# Side-chain replacements in a nanobody against SulA

The target is the cell division inhibitor SulA from Simiduia: MNIAAHTHNQPLARKAPAVERCRSTRLTELVVPNAEQHTLLLPMLQYLSNQHKDRWVTIISDKAVSQRWLKEQGVNVNTIRVIQAQHVNDALWMTWEAVANGTSHTVIAELGVQTQTVIRELEQAADEGDCRVVLVRSR

The starting nanobody is: QVQLVESGGGLVQAGGSLRLSCAASGFTSDIRIAAWYRQAPGKEREWVAAIRWSSGTTKYADSVKGRFTISRDNAKNTVYLQMNSLKPEDTAVYYCYVLMDRSYWGQGTQVTVSA

Folding the sequences together gives this model.
Amino acid sequence: MNIAAHTHNQPLARKAPAVERCRSTRLTELVVPNAEQHTLLLPMLQYLSNQHKDRWVTIISDKAVSQRWLKEQGVNVNTIRVIQAQHVNDALWMTWEAVANGTSHTVIAELGVQTQTVIRELEQAADEGDCRVVLVRSR
Amino acid sequence: QVQLVESGGGLVQAGGSLRLSCAASGFTSDIRIAAWYRQAPGKEREWVAAIRWSSGTTKYADSVKGRFTISRDNAKNTVYLQMNSLKPEDTAVYYCYVLMDRSYWGQGTQVTVSA
């Protein structure tokens, strides 16, 4: 019995790369003008807050986020949690924990510019937690 | 009042080992992340190792992989850093970092590795 029909060629340049990052589609980076961040994100929050109501949409930011204002804008605040970080270093670890622990279906985080190594670590954590990550930064 | 008590630093010859400890007390929130950072003279503070408290999942900086091990003891609320195969470039002040509802830092413990 021969199963060779299930073997397929890899692209000619395929090697074991030194740095792996399979873009898992779990992490998206959004670059949004400062003055428009909340306004541009609002339709996304309206949509996400009504998906998978058994897990959180978690927002991690160094800025205050008014849940009252979100409610007034039609966001389902019962599925949203906001974690305000005091320092950017804390926001990074909060994001790592939140994306990995399985309690959120989506994490939206403001981390500023991050290295590719950090991005890859967050993508791996998101795979573990079955979570989507949206990194928001300005220009 | 949250307190982090670090211990285990000191002077050791290259190739030797040290075990750092950081005991957390006086808190009312759960520990989420514990980590170790270090700062050598004239350099920026850098991350060394981290552990997710609930799962025990660990991460390491490339410079210490295979030589250092972070662990924790839930019953004692203590995080450890086992440092093996120490090199002179590991000389630094080592800081405990603990994330709960907010972050807390230890005051640091000196590790000196002589040639």

The site is a helical surface of SulA, where the target's W93 and W96 lie among acidic residues such as D90, E97, E121 and E128. Numbering runs sequentially along each chain, without an antibody scheme. Target residues are marked "SulA" or "target", and all others belong to the nanobody.

Every structure and effect here is calculated, and none is confirmed by experiment. Each candidate makes one replacement in the working design, the best so far, and is compared with it.

## A35V

Problem: What happens when A35 in CDR1 grows into valine?

Solution: The predicted effect is positive. Alanine makes no consistent target contact, whereas valine rests against SulA W93, probably filling space beside the ring. Elsewhere, D62 gains a hydrogen bond to target T117 and a salt bridge to target R120, while K59 loses its salt bridge to target E121. A35V enters the working design.

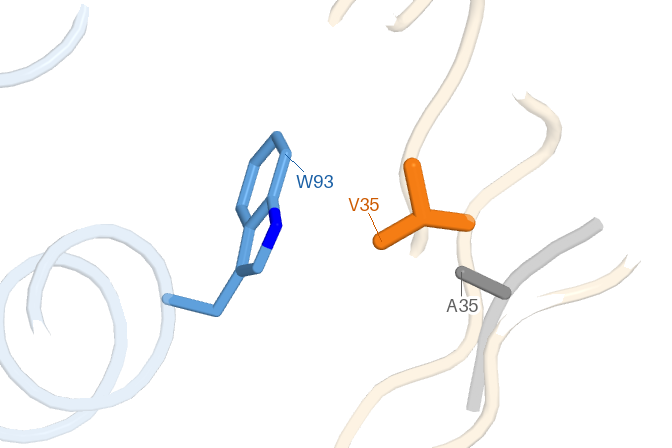
A35V beside SulA W93, with the old side chain in gray, the new one in orange and the target in blue. Each close-up shows one of several predicted models, with close polar atoms joined by dashes; the text counts only contacts that most of the models share.

## R32E

Problem: How does reversing a CDR1 charge with R32E turn out?

Solution: The calculation strongly disfavors it. R32 lies against SulA E97 and forms a salt bridge with it, while the glutamate candidate has no reliable placement on the target. The likely cause is that attraction turns into repulsion. R32 stays.

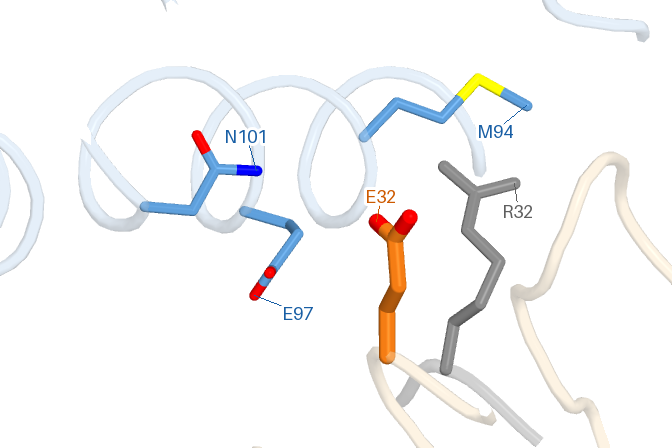
R32E with SulA M94, E97 and N101.

## A50L

Problem: What follows from enlarging A50 in CDR2 to leucine?

Solution: The predicted effect is strongly negative. Alanine's methyl group sits against SulA W93 and W96. With leucine the calculation settles on no trustworthy complex, which suggests too little room beside these rings. A50 stays.

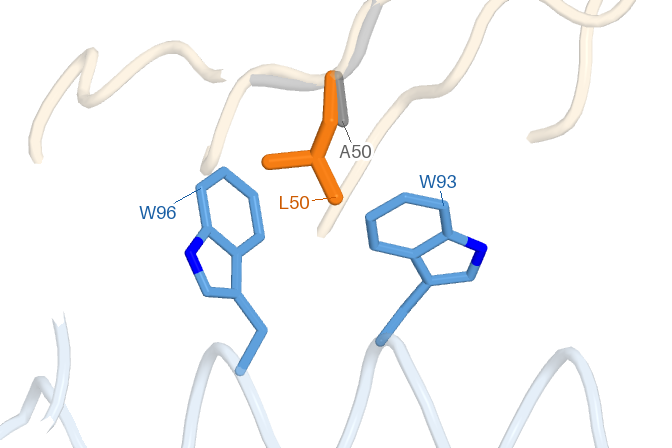
A50L, overlaid on the earlier design's pose, with SulA W93 and W96.

## Y97N

Problem: How does a smaller polar residue fare in CDR3, with Y97N?

Solution: It is disfavored by the calculation. Tyrosine hydrogen-bonds to SulA D90 and leans on target W93, but asparagine only grazes the aspartate and apparently fills neither role well. D62 also loses its bonds to target T117 and R120. Y97 is kept.

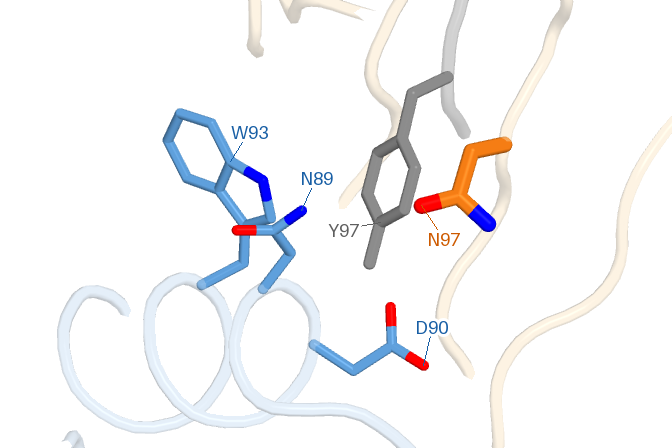
Y97N with SulA N89, D90 and W93.

## T57S

Problem: What does removing a methyl group from CDR2 with T57S do?

Solution: The calculation favors it. Threonine and serine both merely brush SulA W96 and E128, so their own contacts do not explain the gain. Nearby, K59 leaves target W93, recovers its salt bridge to target E121 and hydrogen-bonds to target Q124, which may contribute. T57S joins A35V in the working design.

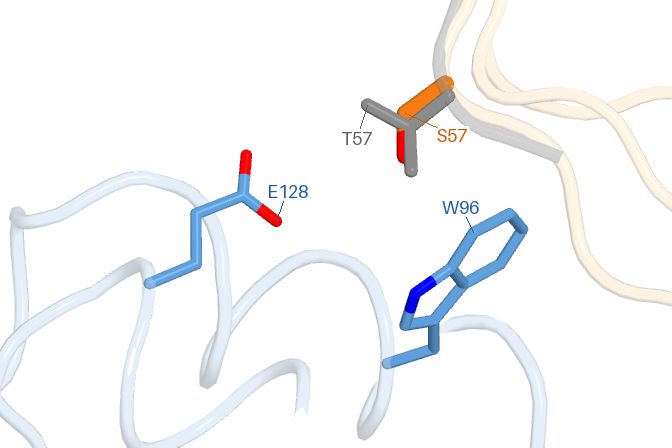
T57S with SulA W96 and E128.

## A50T

Problem: What is the effect of threonine at CDR2 position 50, in A50T?

Solution: The predicted effect is strongly negative. Threonine touches SulA W93 and W96 just as alanine does, so the contacts alone give no reason. Taken with leucine, the result suggests a space too tight for added bulk, and a hydroxyl may also sit poorly between nonpolar rings. Alanine remains.

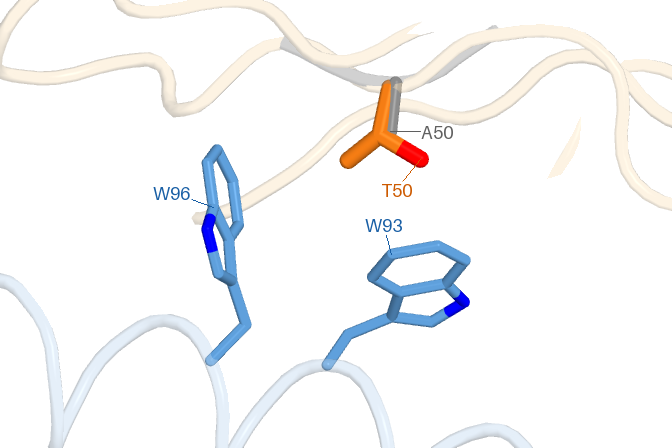
A50T with SulA W93 and W96.

## Y97F

Problem: What happens when Y97F removes the hydroxyl from this CDR3 tyrosine?

Solution: The candidate is disfavored by the calculation. Phenylalanine still lies against SulA W93 but cannot hydrogen-bond to target D90. No other contact changes, so that bond very likely contributes to the predicted binding. Y97 stays.

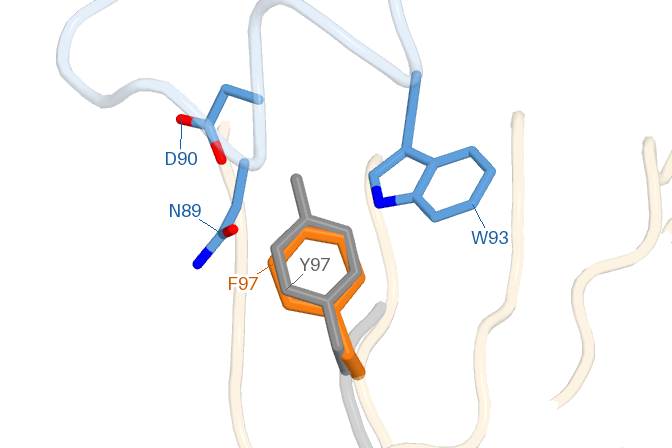
Y97F with SulA N89, D90 and W93.

## V35A

Problem: With S57 in place, how does returning to alanine in CDR1 with V35A compare?

Solution: The predicted effect is negative. Valine's contact with SulA W93 dwindles to a glancing one, and R52 loses touch with target A100, although Y37 gains contact with target N89. This supports the idea that valine fills a useful space, and V35 is retained.

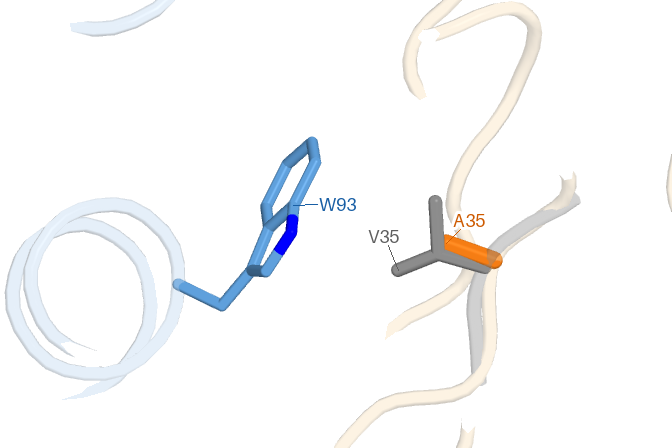
V35A beside SulA W93.

## Y97S

Problem: What comes of Y97S, which keeps a hydroxyl on a short CDR3 side chain?

Solution: The calculation disfavors it by a wide margin. Serine holds neither SulA D90 nor target W93, and a new contact between R102 and target Q86 does not compensate. A hydroxyl seems useful here only if it can reach its partner. Tyrosine remains.

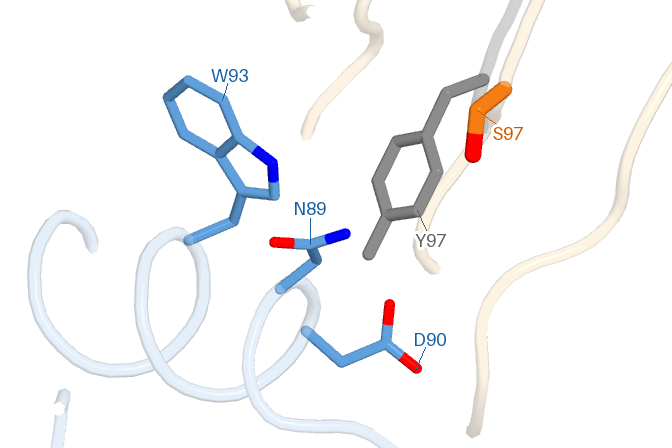
Y97S with SulA N89, D90 and W93.

## R52F

Problem: How does an aromatic ring fare in place of the CDR2 arginine, in R52F?

Solution: The predicted effect is strongly negative. R52 lies along SulA W96 and A100 and forms a salt bridge with target E128. The phenylalanine candidate cannot be placed with confidence, plausibly because a rigid, uncharged ring offers neither arginine's flexible reach nor its charge. R52 stays.

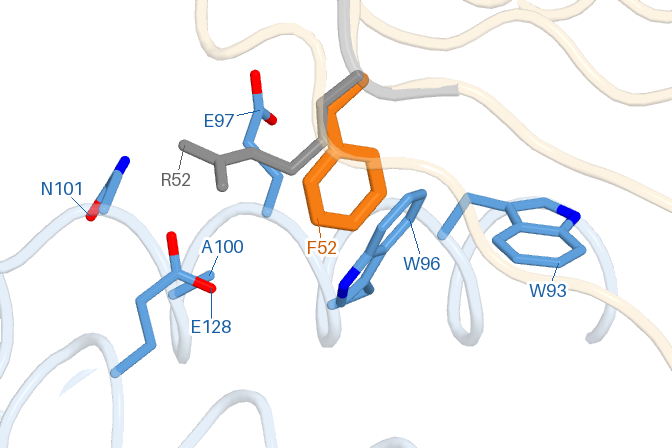
R52F, overlaid on the earlier design's pose, with SulA W96, E97, A100 and E128 among the residues drawn.

## V35Y

Problem: What does a large aromatic side chain do in CDR1, with V35Y?

Solution: It is heavily disfavored by the calculation. Valine fits against SulA W93, whereas tyrosine yields no dependable binding arrangement. Its ring probably overfills the space. The working design keeps V35.

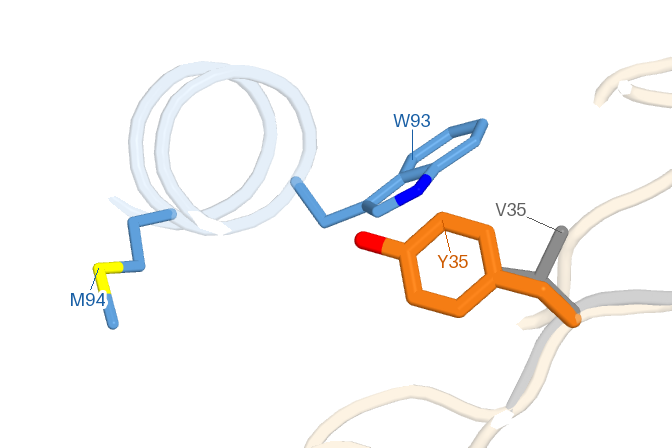
V35Y, overlaid on the earlier design's pose, with SulA W93 and M94.

## L99F

Problem: What follows when L99F trades one nonpolar CDR3 residue for another?

Solution: The predicted effect is strongly negative. Both side chains contact SulA M94, while the salt bridge to target E97 passes from R32 to R52. The bulkier ring may disturb its neighbors, but the contacts do not clearly account for so large a loss. L99 stays.

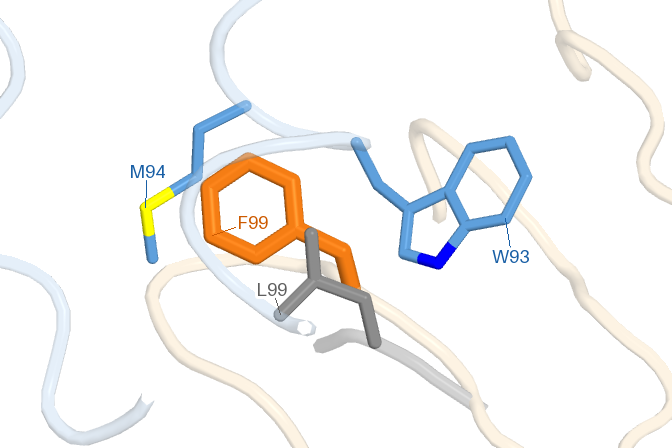
L99F with SulA W93 and M94.

## V35I

Problem: What difference does one extra carbon make in CDR1, with V35I?

Solution: The calculation strongly disfavors it. Isoleucine still meets SulA W93, but D62 loses target T117 and K59 loses its hydrogen bond to target Q124. New contacts, including a hydrogen bond from R52 to the backbone of target W96, do not make up for this. Even a little more bulk appears to shift the interface, so V35 remains.

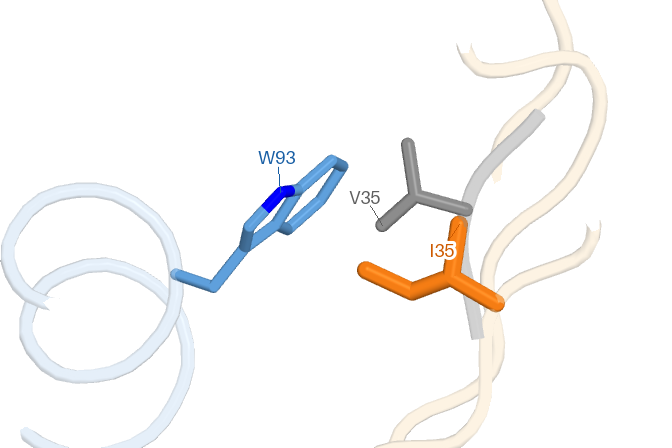
V35I beside SulA W93.

## Y97V

Problem: How does a small, branched, nonpolar residue perform in CDR3, with Y97V?

Solution: The predicted effect is strongly negative. Valine keeps neither of tyrosine's contacts with SulA D90 and W93, presumably being too short. Among other shifts, L99 moves against target W93, and the salt bridges from R32 to target E97 and from D62 to target R120 disappear. Y97 is kept.

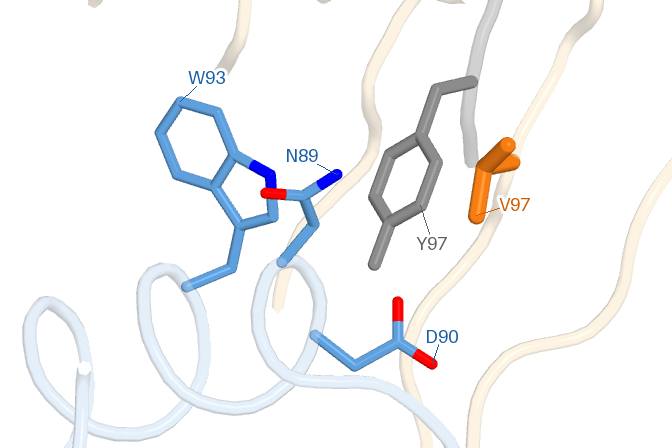
Y97V with SulA N89, D90 and W93.

## K59S

Problem: What happens when K59S swaps a long, charged CDR2 side chain for a short, neutral one?

Solution: The calculation favors the replacement. Lysine forms a salt bridge with SulA E121 and a hydrogen bond with target Q124. Serine gives up both, yet hydrogen-bonds to target E121 and stays in contact with it and with target W96. A short side chain may make its bond at less cost in flexibility, though the contacts do not establish this. K59S joins A35V and T57S in the working design.

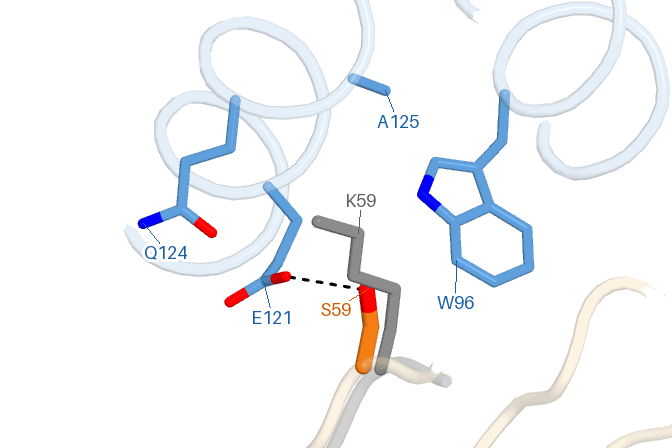
K59S with SulA W96, E121, Q124 and A125.

## Y97I

Problem: What is the result of isoleucine at CDR3 position 97, in Y97I?

Solution: The predicted effect is strongly negative. Isoleucine makes no lasting contact with SulA D90 or W93, and W47 loses target T117. Like serine and valine, it keeps nothing of tyrosine's role. Phenylalanine and asparagine each retain some contact, which may explain their smaller losses. Y97 stays.

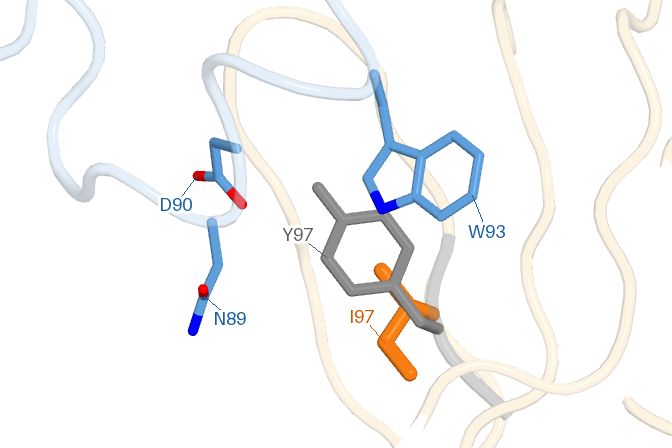
Y97I with SulA N89, D90 and W93.

## I33V

Problem: What does trimming one carbon from CDR1 with I33V do?

Solution: The predicted effect is essentially neutral. Valine contacts SulA W93 and W96 as isoleucine does, while R52 gains contact with target E97 and L99 with target W93. The extra carbon seems dispensable, but removing it brings no clear gain, so I33 remains.

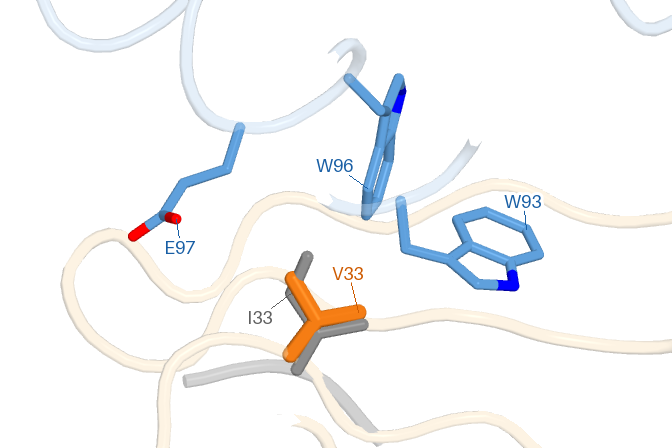
I33V with SulA W93, W96 and E97.

## The resulting design

The best design carries A35V, T57S and K59S. The calculation strongly favors it over the start and models its interface with confidence.

Its sequence is: QVQLVESGGGLVQAGGSLRLSCAASGFTSDIRIAVWYRQAPGKEREWVAAIRWSSGSTSYADSVKGRFTISRDNAKNTVYLQMNSLKPEDTAVYYCYVLMDRSYWGQGTQVTVSA

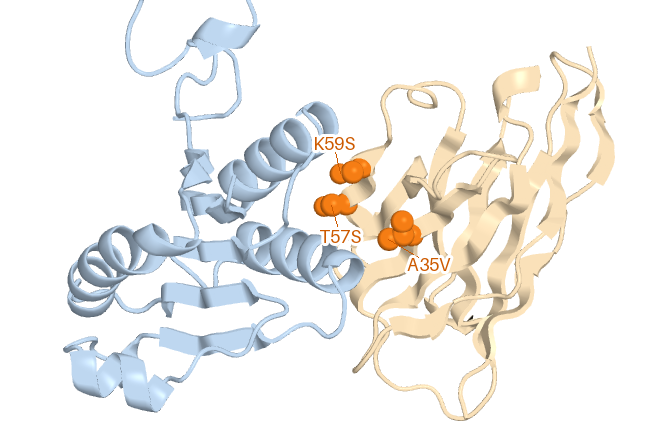
The whole final complex, with SulA in pale blue, the nanobody in pale orange and the side chains that differ from the start as orange spheres.

## What SulA asks of a binder

The predictions favor a closely fitted nonpolar surface around SulA W93 and W96, built from I33, V35, W47 and A50, with L99 against target M94. Position 35 does best with valine, position 50 with alanine and position 99 with leucine, while position 33 accepts isoleucine or valine.

Around this core, they favor polar groups that reach the target's acids: R32 for SulA E97, R52 for SulA E128, and Y97, whose hydroxyl meets SulA D90 while its ring covers SulA W93. Serine is preferred at positions 57 and 59, so an acidic neighbor does not always call for a positive charge. Y37, D62, K65 and S103 also make polar contacts in the model, but no candidate tests them.

The calculation argues against extra bulk at positions 35, 50 and 99, a negative charge at 32, phenylalanine at 52, and giving up either the ring or the hydroxyl of Y97.